Substitutions in a minibinder against an Enterobacteriaceae prophage protein

The target is a prophage protein from Enterobacteriaceae.

Target sequence: MNPVSLCDAKCRVQQAQEMLSLWLEATTNDDRTANLLGGVLTMLDGIPDVMDAAEGELCVMDALTRSGGKA

Starting binder: MSDEEIARFVRRKIREVAELKPKLAKALAEGKPNSPVRTIIQSINRAIDVLQLIEDNAPSPDSEPARNARILMKILKEVAKNVAEMIN

This is the structural model for those sequences.
């Protein structure tokens, strides 16, 4: 059984979003870093929702690869 | 890189990700499992690109921005790798 699942991957993205938000909150008088952090958060925005939407297909693909094959 | 070049780079990366979201919705509607996975990986890689820029422009490799960027890049790279392995 592959220990990594899409749910685990989603949780790791959400962890990263929380760390980025805390880092941005702590960033003062550094417009460059604040812009970069905001950009990262924008790029990750909605990715956990997308992972939820695709979860069934990703889990089925993963199971079929392991069950049916050469993995 | 100048502050202006960095800002243009970030806006470009944000635009690239924004363009991926409609493609993802289309791929999900079509029932093609590999396209959603590739779109997720692409979006994560764009975030990693910006984190790499933060590390490159940090005052030193030991500074807090560089260390934070490395931690976040490690997390996101691991996610992208694990997600990519699901389609192989």
């Amino acid at each position: 059984m592959n220990p990594v699942s899409l749910c685990d991957a989603k949780c790791r993205v959400q962890q990263a979003q929380e760390m980025l938000s805390l880092w941005l909150e702590a960033t003062t008088n550094d417009d460059r870093t604040a812009n970069l952090l905001g950009g990262v958060l924008t790029m990750l925005d909605g990715i956990p929702d997308v992972m939820d939407a695709a979860e069934g297909e990703l889990c089925v693909m993963d199971a079929l690869t392991r069950s049916g094959g050469k993995a | 890189m100048s502050d202006e070049e960095i800002a243009r780079f970030v806006r470009r990366k944000i635009r690239e990700v924004a363009e991926l979201k409609p493609k993802l919705a289309k791929a999900l509607a079509e029932g093609k499992p590999n396209s959603p996975v590739r779109t997720i990986i692409q979006s994560i890689n764009r975030a990693i690109d910006v984190l790499q820029l933060i590390e490159d422009n940090a005052p030193s490799p030991d500074s807090e921005p560089a260390r934070n960027a490395r931690i976040l890049m490690k997390i996101l790279k691991e996610v992208a790798k694990n997600v990519a392995e699901m389609i192989n």

Every structure and binding outcome here is computed rather than measured.

The first trial changes binder isoleucine 14 to lysine, and the predicted outcome is essentially no change. In helix 1, Ile14 rests against target Gly39 and Thr42; lysine keeps only Gly39. Binder Lys21 gains a salt bridge to target Asp45, which may compensate. The starting design remains the baseline.

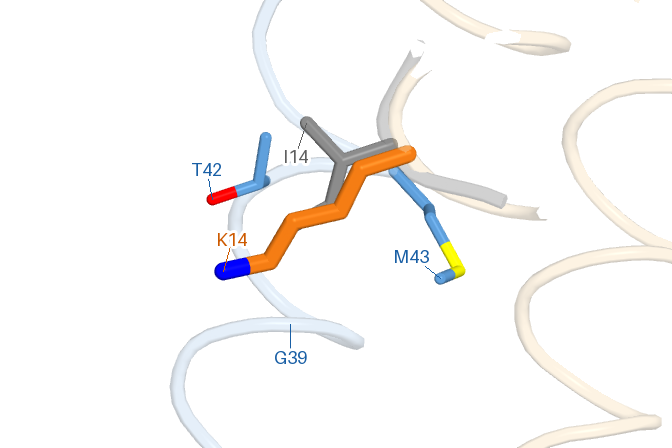
Isoleucine 14 to lysine, with the old side chain gray, the new one orange, and target Gly39, Thr42 and Met43 blue. Each close-up shows one of several predicted models, with close polar atoms joined by dashes; the discussion ignores those that don't recur across predictions.

The variant combining isoleucine 6 to leucine with leucine 76 to lysine shows greatly reduced predicted binding. In the baseline, Ile6 meets target Arg32 and Leu36, while Leu76 in helix 3 meets target Leu44. The variant cannot be placed reliably. Burying a charge against leucine is a plausible cost, but the substitutions are not separated.

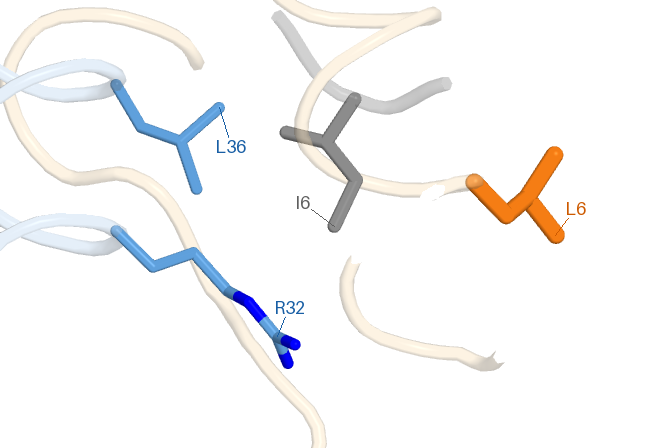
Isoleucine 6 to leucine, overlaid on the baseline pose, with target Arg32 and Leu36.

The isoleucine 14 to methionine variant is expected to bind about as strongly as the baseline. The flexible methionine keeps target Thr42 and trades Gly39 for Met43, while binder Glu78 loses its salt bridge to target Arg12. The substitution is not kept.

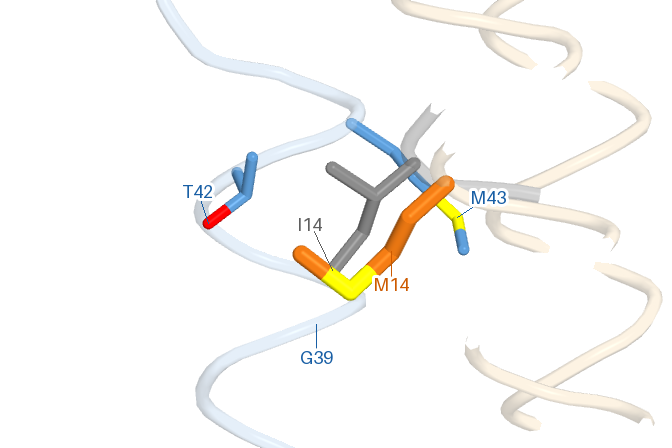
Isoleucine 14 to methionine, with target Gly39, Thr42 and Met43.

Changing lysine 13 to tyrosine and isoleucine 75 to glutamate brings a predicted decline. The original residues lie against target Met43 and Met19, respectively. The new arrangement is uncertain, though a carboxylate would presumably be a poor partner for Met19, and the tyrosine may also contribute.

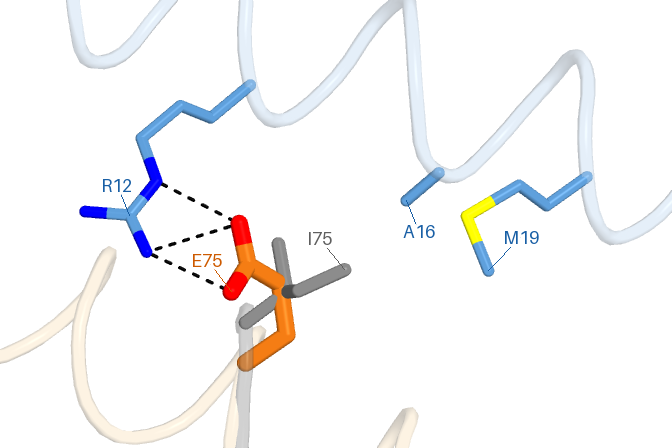
Isoleucine 75 to glutamate, with target Arg12, Ala16 and Met19.

The asparagine 68 to valine variant shows reduced binding in the prediction. Asn68, in helix 3, sits against target Trp23. There is no dependable structure for the variant, but added hydrophobicity alone does not appear to suit this spot.

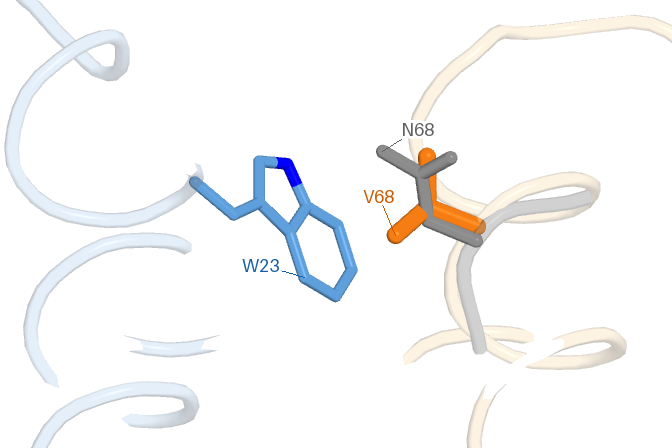
Asparagine 68 to valine, beside target Trp23.

The asparagine 68 to aspartate variant is expected to bind less strongly. Its contacts are unresolved too. Aspartate keeps the shape but adds charge, whereas valine changes shape and polarity, so target Trp23 may prefer the neutral amide to either.

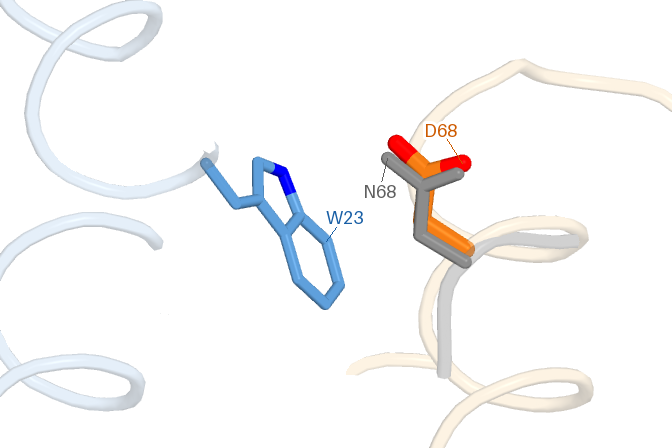
Asparagine 68 to aspartate, beside target Trp23.

The next trial changes valine 10 to alanine and leucine 72 to asparagine, and computed binding declines. Val10 touches target Leu36, and Leu72 nestles among target Ala16, Met19, Leu20 and Trp23. Both substitutions remove nonpolar surface, a likely cost, although no reliable pose confirms it.

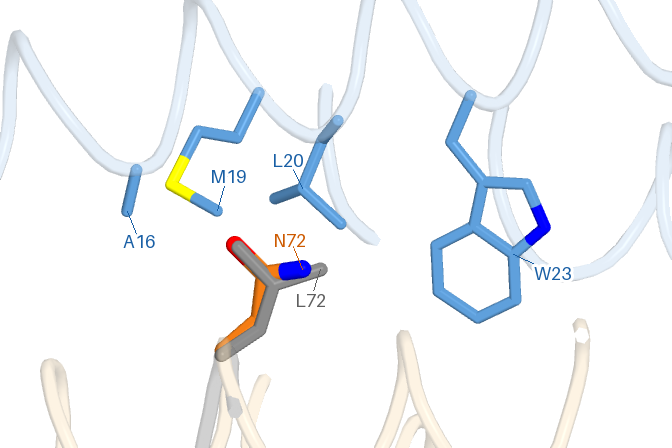
Leucine 72 to asparagine, with target Ala16, Met19, Leu20 and Trp23.

The variant with lysine 21 to isoleucine and alanine 69 to lysine shows sharply reduced predicted binding. Lys21 only grazes target Asp45, as Ala69 does target Trp23, and the variant's placement is uncertain. Removing a positive charge near the aspartate or crowding the tryptophan could be responsible.

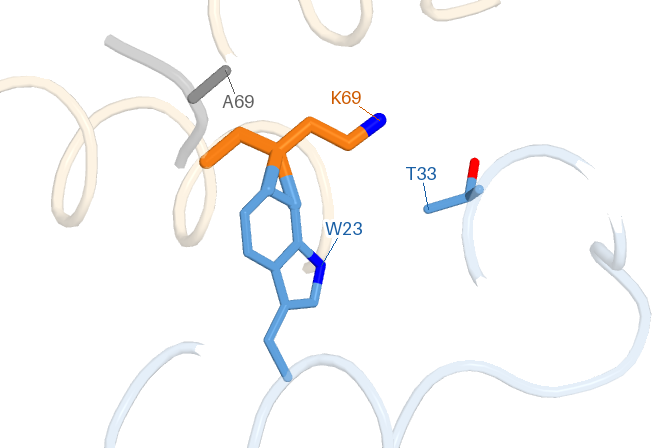
Alanine 69 to lysine, with target Trp23 and Thr33.

The serine 43 to isoleucine variant is predicted to bind more strongly. This helix 2 position contacts target Ile47 before and after, but a branched hydrocarbon probably suits that partner better than a small hydroxyl. Binder Lys21 gains hydrogen bonds to the backbone of target Thr42 and Met43, and binder Leu28 reaches target Val50. Binder Ile14 leaves target Thr42, and the Glu78 salt bridge is lost. This becomes the baseline.

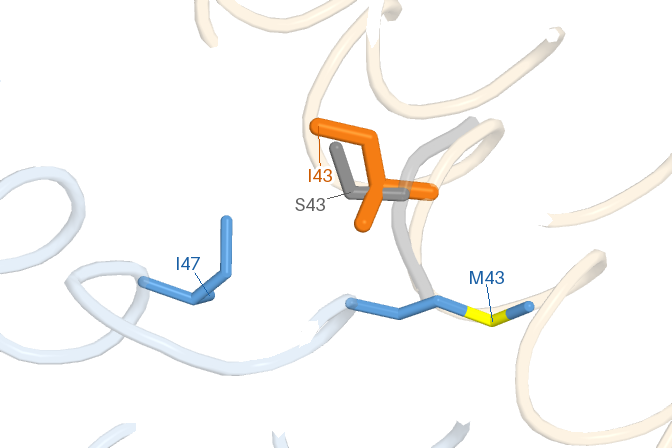
Serine 43 to isoleucine, with target Met43 and Ile47.

Changing aspartate 3 to tryptophan and valine 79 to leucine gives a large predicted decline. Tryptophan cannot keep Asp3's salt bridge to target Arg32, and leucine may overfill Val79's space beside target Ala9, Arg12 and Val13. Without a trustworthy pose, either explanation remains possible.

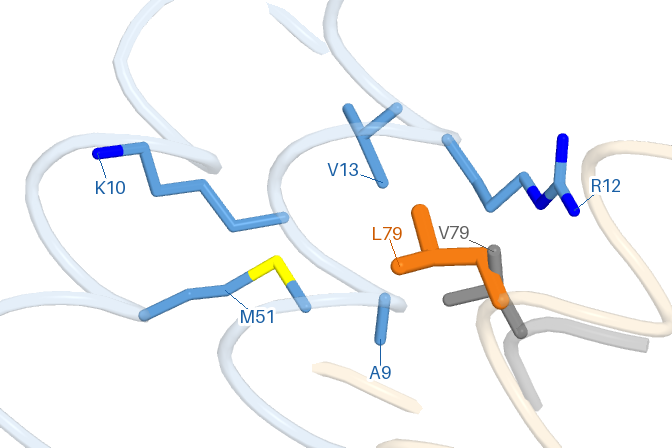
Valine 79 to leucine, overlaid on the baseline pose, with target Ala9, Lys10, Arg12, Val13 and Met51.

The leucine 51 to isoleucine variant shows essentially unchanged predicted binding. Both isomers reach target Val40 from helix 2, suggesting that branching matters little here. The baseline keeps leucine.

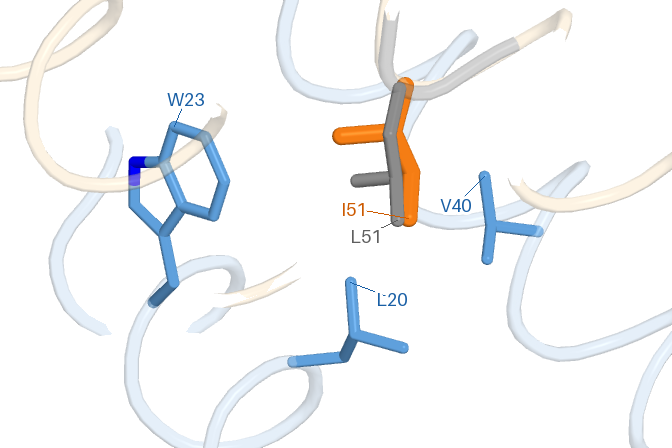
Leucine 51 to isoleucine, with target Leu20, Trp23 and Val40.

The proline 36 to valine variant is expected to bind more strongly. Proline only brushes target Ala54, and valine lightly touches both Val50 and Ala54, which hardly explains the gain. Replacing proline may let helix 2 settle differently. Elsewhere, binder Glu78 regains its salt bridge to target Arg12 and binder Met86 reaches target Val4, while binder Ile40 loses target Met51. Val36 joins the baseline.

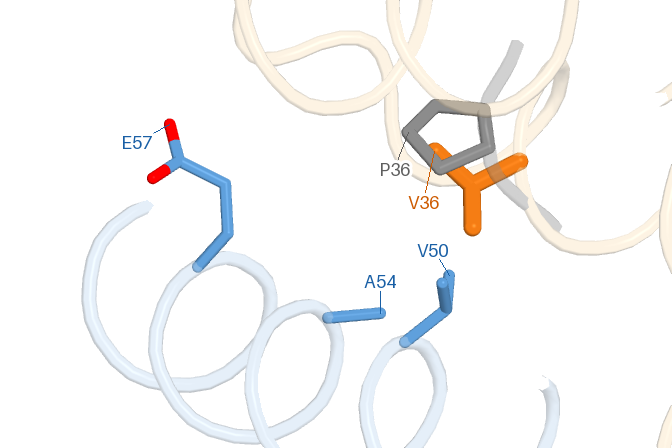
Proline 36 to valine, with target Val50, Ala54 and Glu57.

Changing alanine 69 to histidine produces a steep decline in modelled binding. Histidine makes fuller contact with target Trp23, and binder Leu76 gains target Ala16, but binder Ala47 and Met86 lose target Leu44 and Val4, respectively. A larger residue here may wedge the helices out of position, which would also fit the earlier lysine variant.

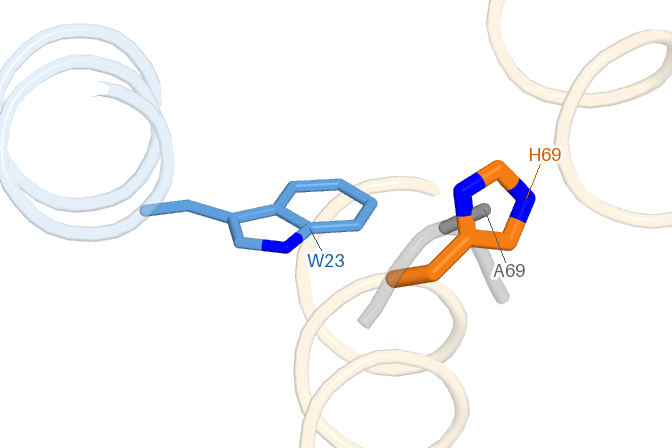
Alanine 69 to histidine, beside target Trp23.

The variant with proline 33 to tryptophan and asparagine 82 to aspartate shows about the same predicted binding. In helix 2, Pro33 meets only target Met61, whereas tryptophan also covers Ala54, Glu57 and Leu58. In helix 3, binder positions 82 and 86 lose target Val4, although Met86 picks up target Met1. The Glu78 salt bridge goes, as does binder Leu28's contact with target Ala54. Gains and losses may cancel, and neither substitution is kept.

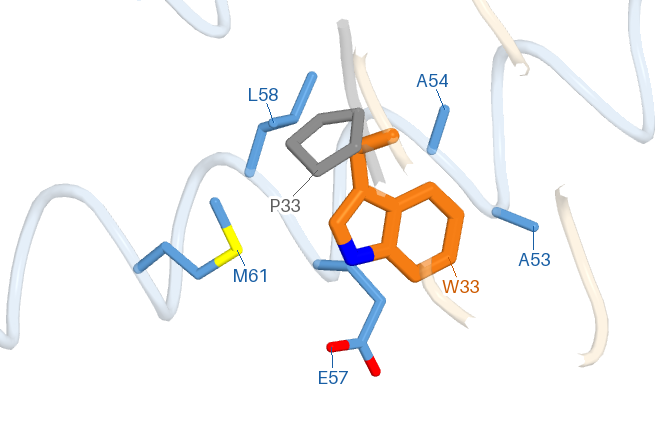
Proline 33 to tryptophan, with target Ala53, Ala54, Glu57, Leu58 and Met61.

The variant with isoleucine 14 to leucine and valine 37 to phenylalanine is predicted to bind more strongly. In this baseline, Ile14 just skims target Met43 and Val37 has no consistent partner. Leu14 lies across target Gly39, Thr42 and Met43, while Phe37 spans target Leu6 and Leu58. Both seem to fill loosely packed space, so either could account for the gain. Both are carried forward.

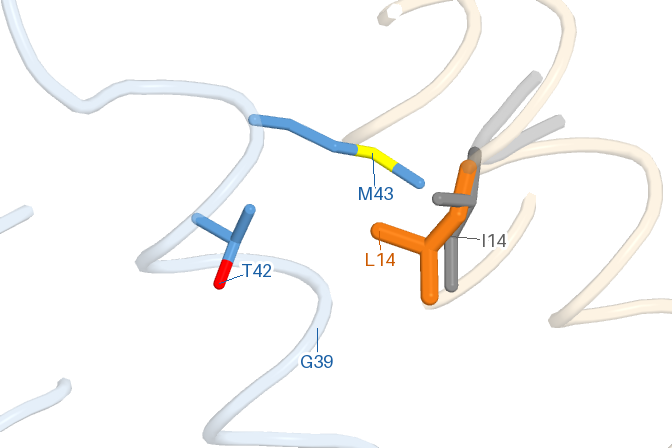
Isoleucine 14 to leucine, with target Gly39, Thr42 and Met43.

Changing proline 33 to methionine and valine 79 to alanine yields a predicted improvement. Met33 extends from target Met61 to Ala54, Glu57 and Leu58, as tryptophan did, so that coverage alone need not explain it. Ala79 keeps target Arg12 and trades Val13 for Ala9. Its small size may let helix 3 approach: binder Leu76 gains target Ala16, binder Asn82 meets target Ala9, and binder Glu85 hydrogen bonds to target Ser5. Binder Arg46 and Met86 lose target Met43 and Ser5, respectively, and the Glu78 salt bridge breaks. The pair is kept, with the credit unresolved.

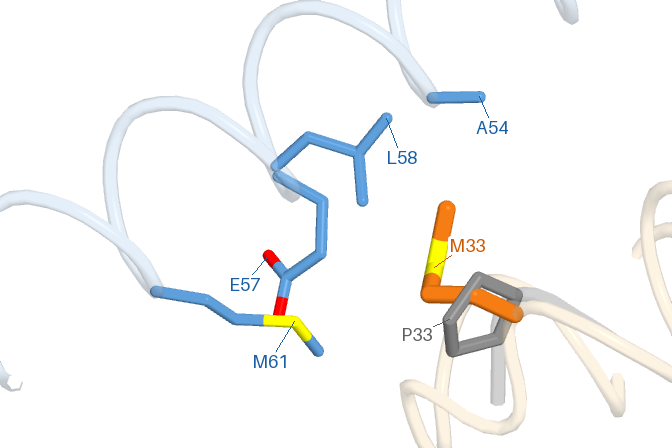
Proline 33 to methionine, with target Ala54, Glu57, Leu58 and Met61.

The best design of the series carries Leu14, Met33, Val36, Phe37, Ile43 and Ala79, and is predicted to bind far better than the start.

Final binder: MSDEEIARFVRRKLREVAELKPKLAKALAEGKMNSVFRTIIQIINRAIDVLQLIEDNAPSPDSEPARNARILMKILKEAAKNVAEMIN

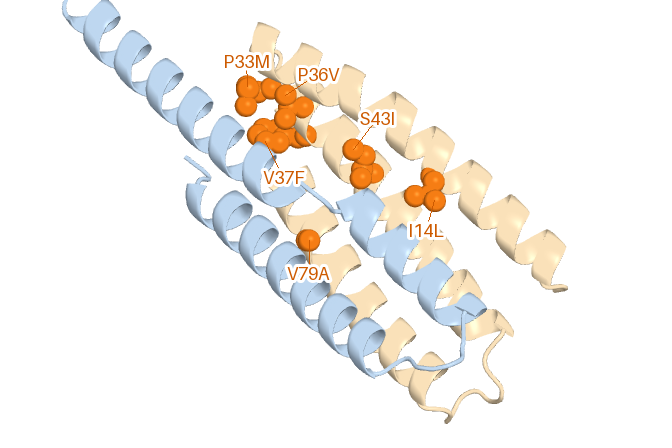
The final complex, with the target pale blue, the binder pale orange, and side chains that differ from the start as orange spheres.

Against this target, the predictions favor a broad hydrophobic face across the binder's three helices. In helix 1, Ile6, Val10, Leu14 and Val17 cover the target from Arg32 to Met43. In helix 2, Ile43 meets target Ile47, Met33 reaches the patch around target Leu58, and Phe37 meets target Leu6, with valine preferred to proline at 36. In helix 3, Leu72, Ile75 and Leu76 supply nonpolar bulk around target Ala16, Met19 and Leu44. The favored design also retains polar links, from Asp3 to target Arg32 and from Lys21 to the target backbone, whereas the Glu78 salt bridge appears dispensable.

Beside target Trp23, the predictions favor neutral Asn68 over valine or aspartate, and small Ala69 over bulkier residues. More tentatively, because the evidence comes from paired substitutions, they favor a small side chain at binder position 79 and argue against polar or charged replacements at 72, 75 and 76.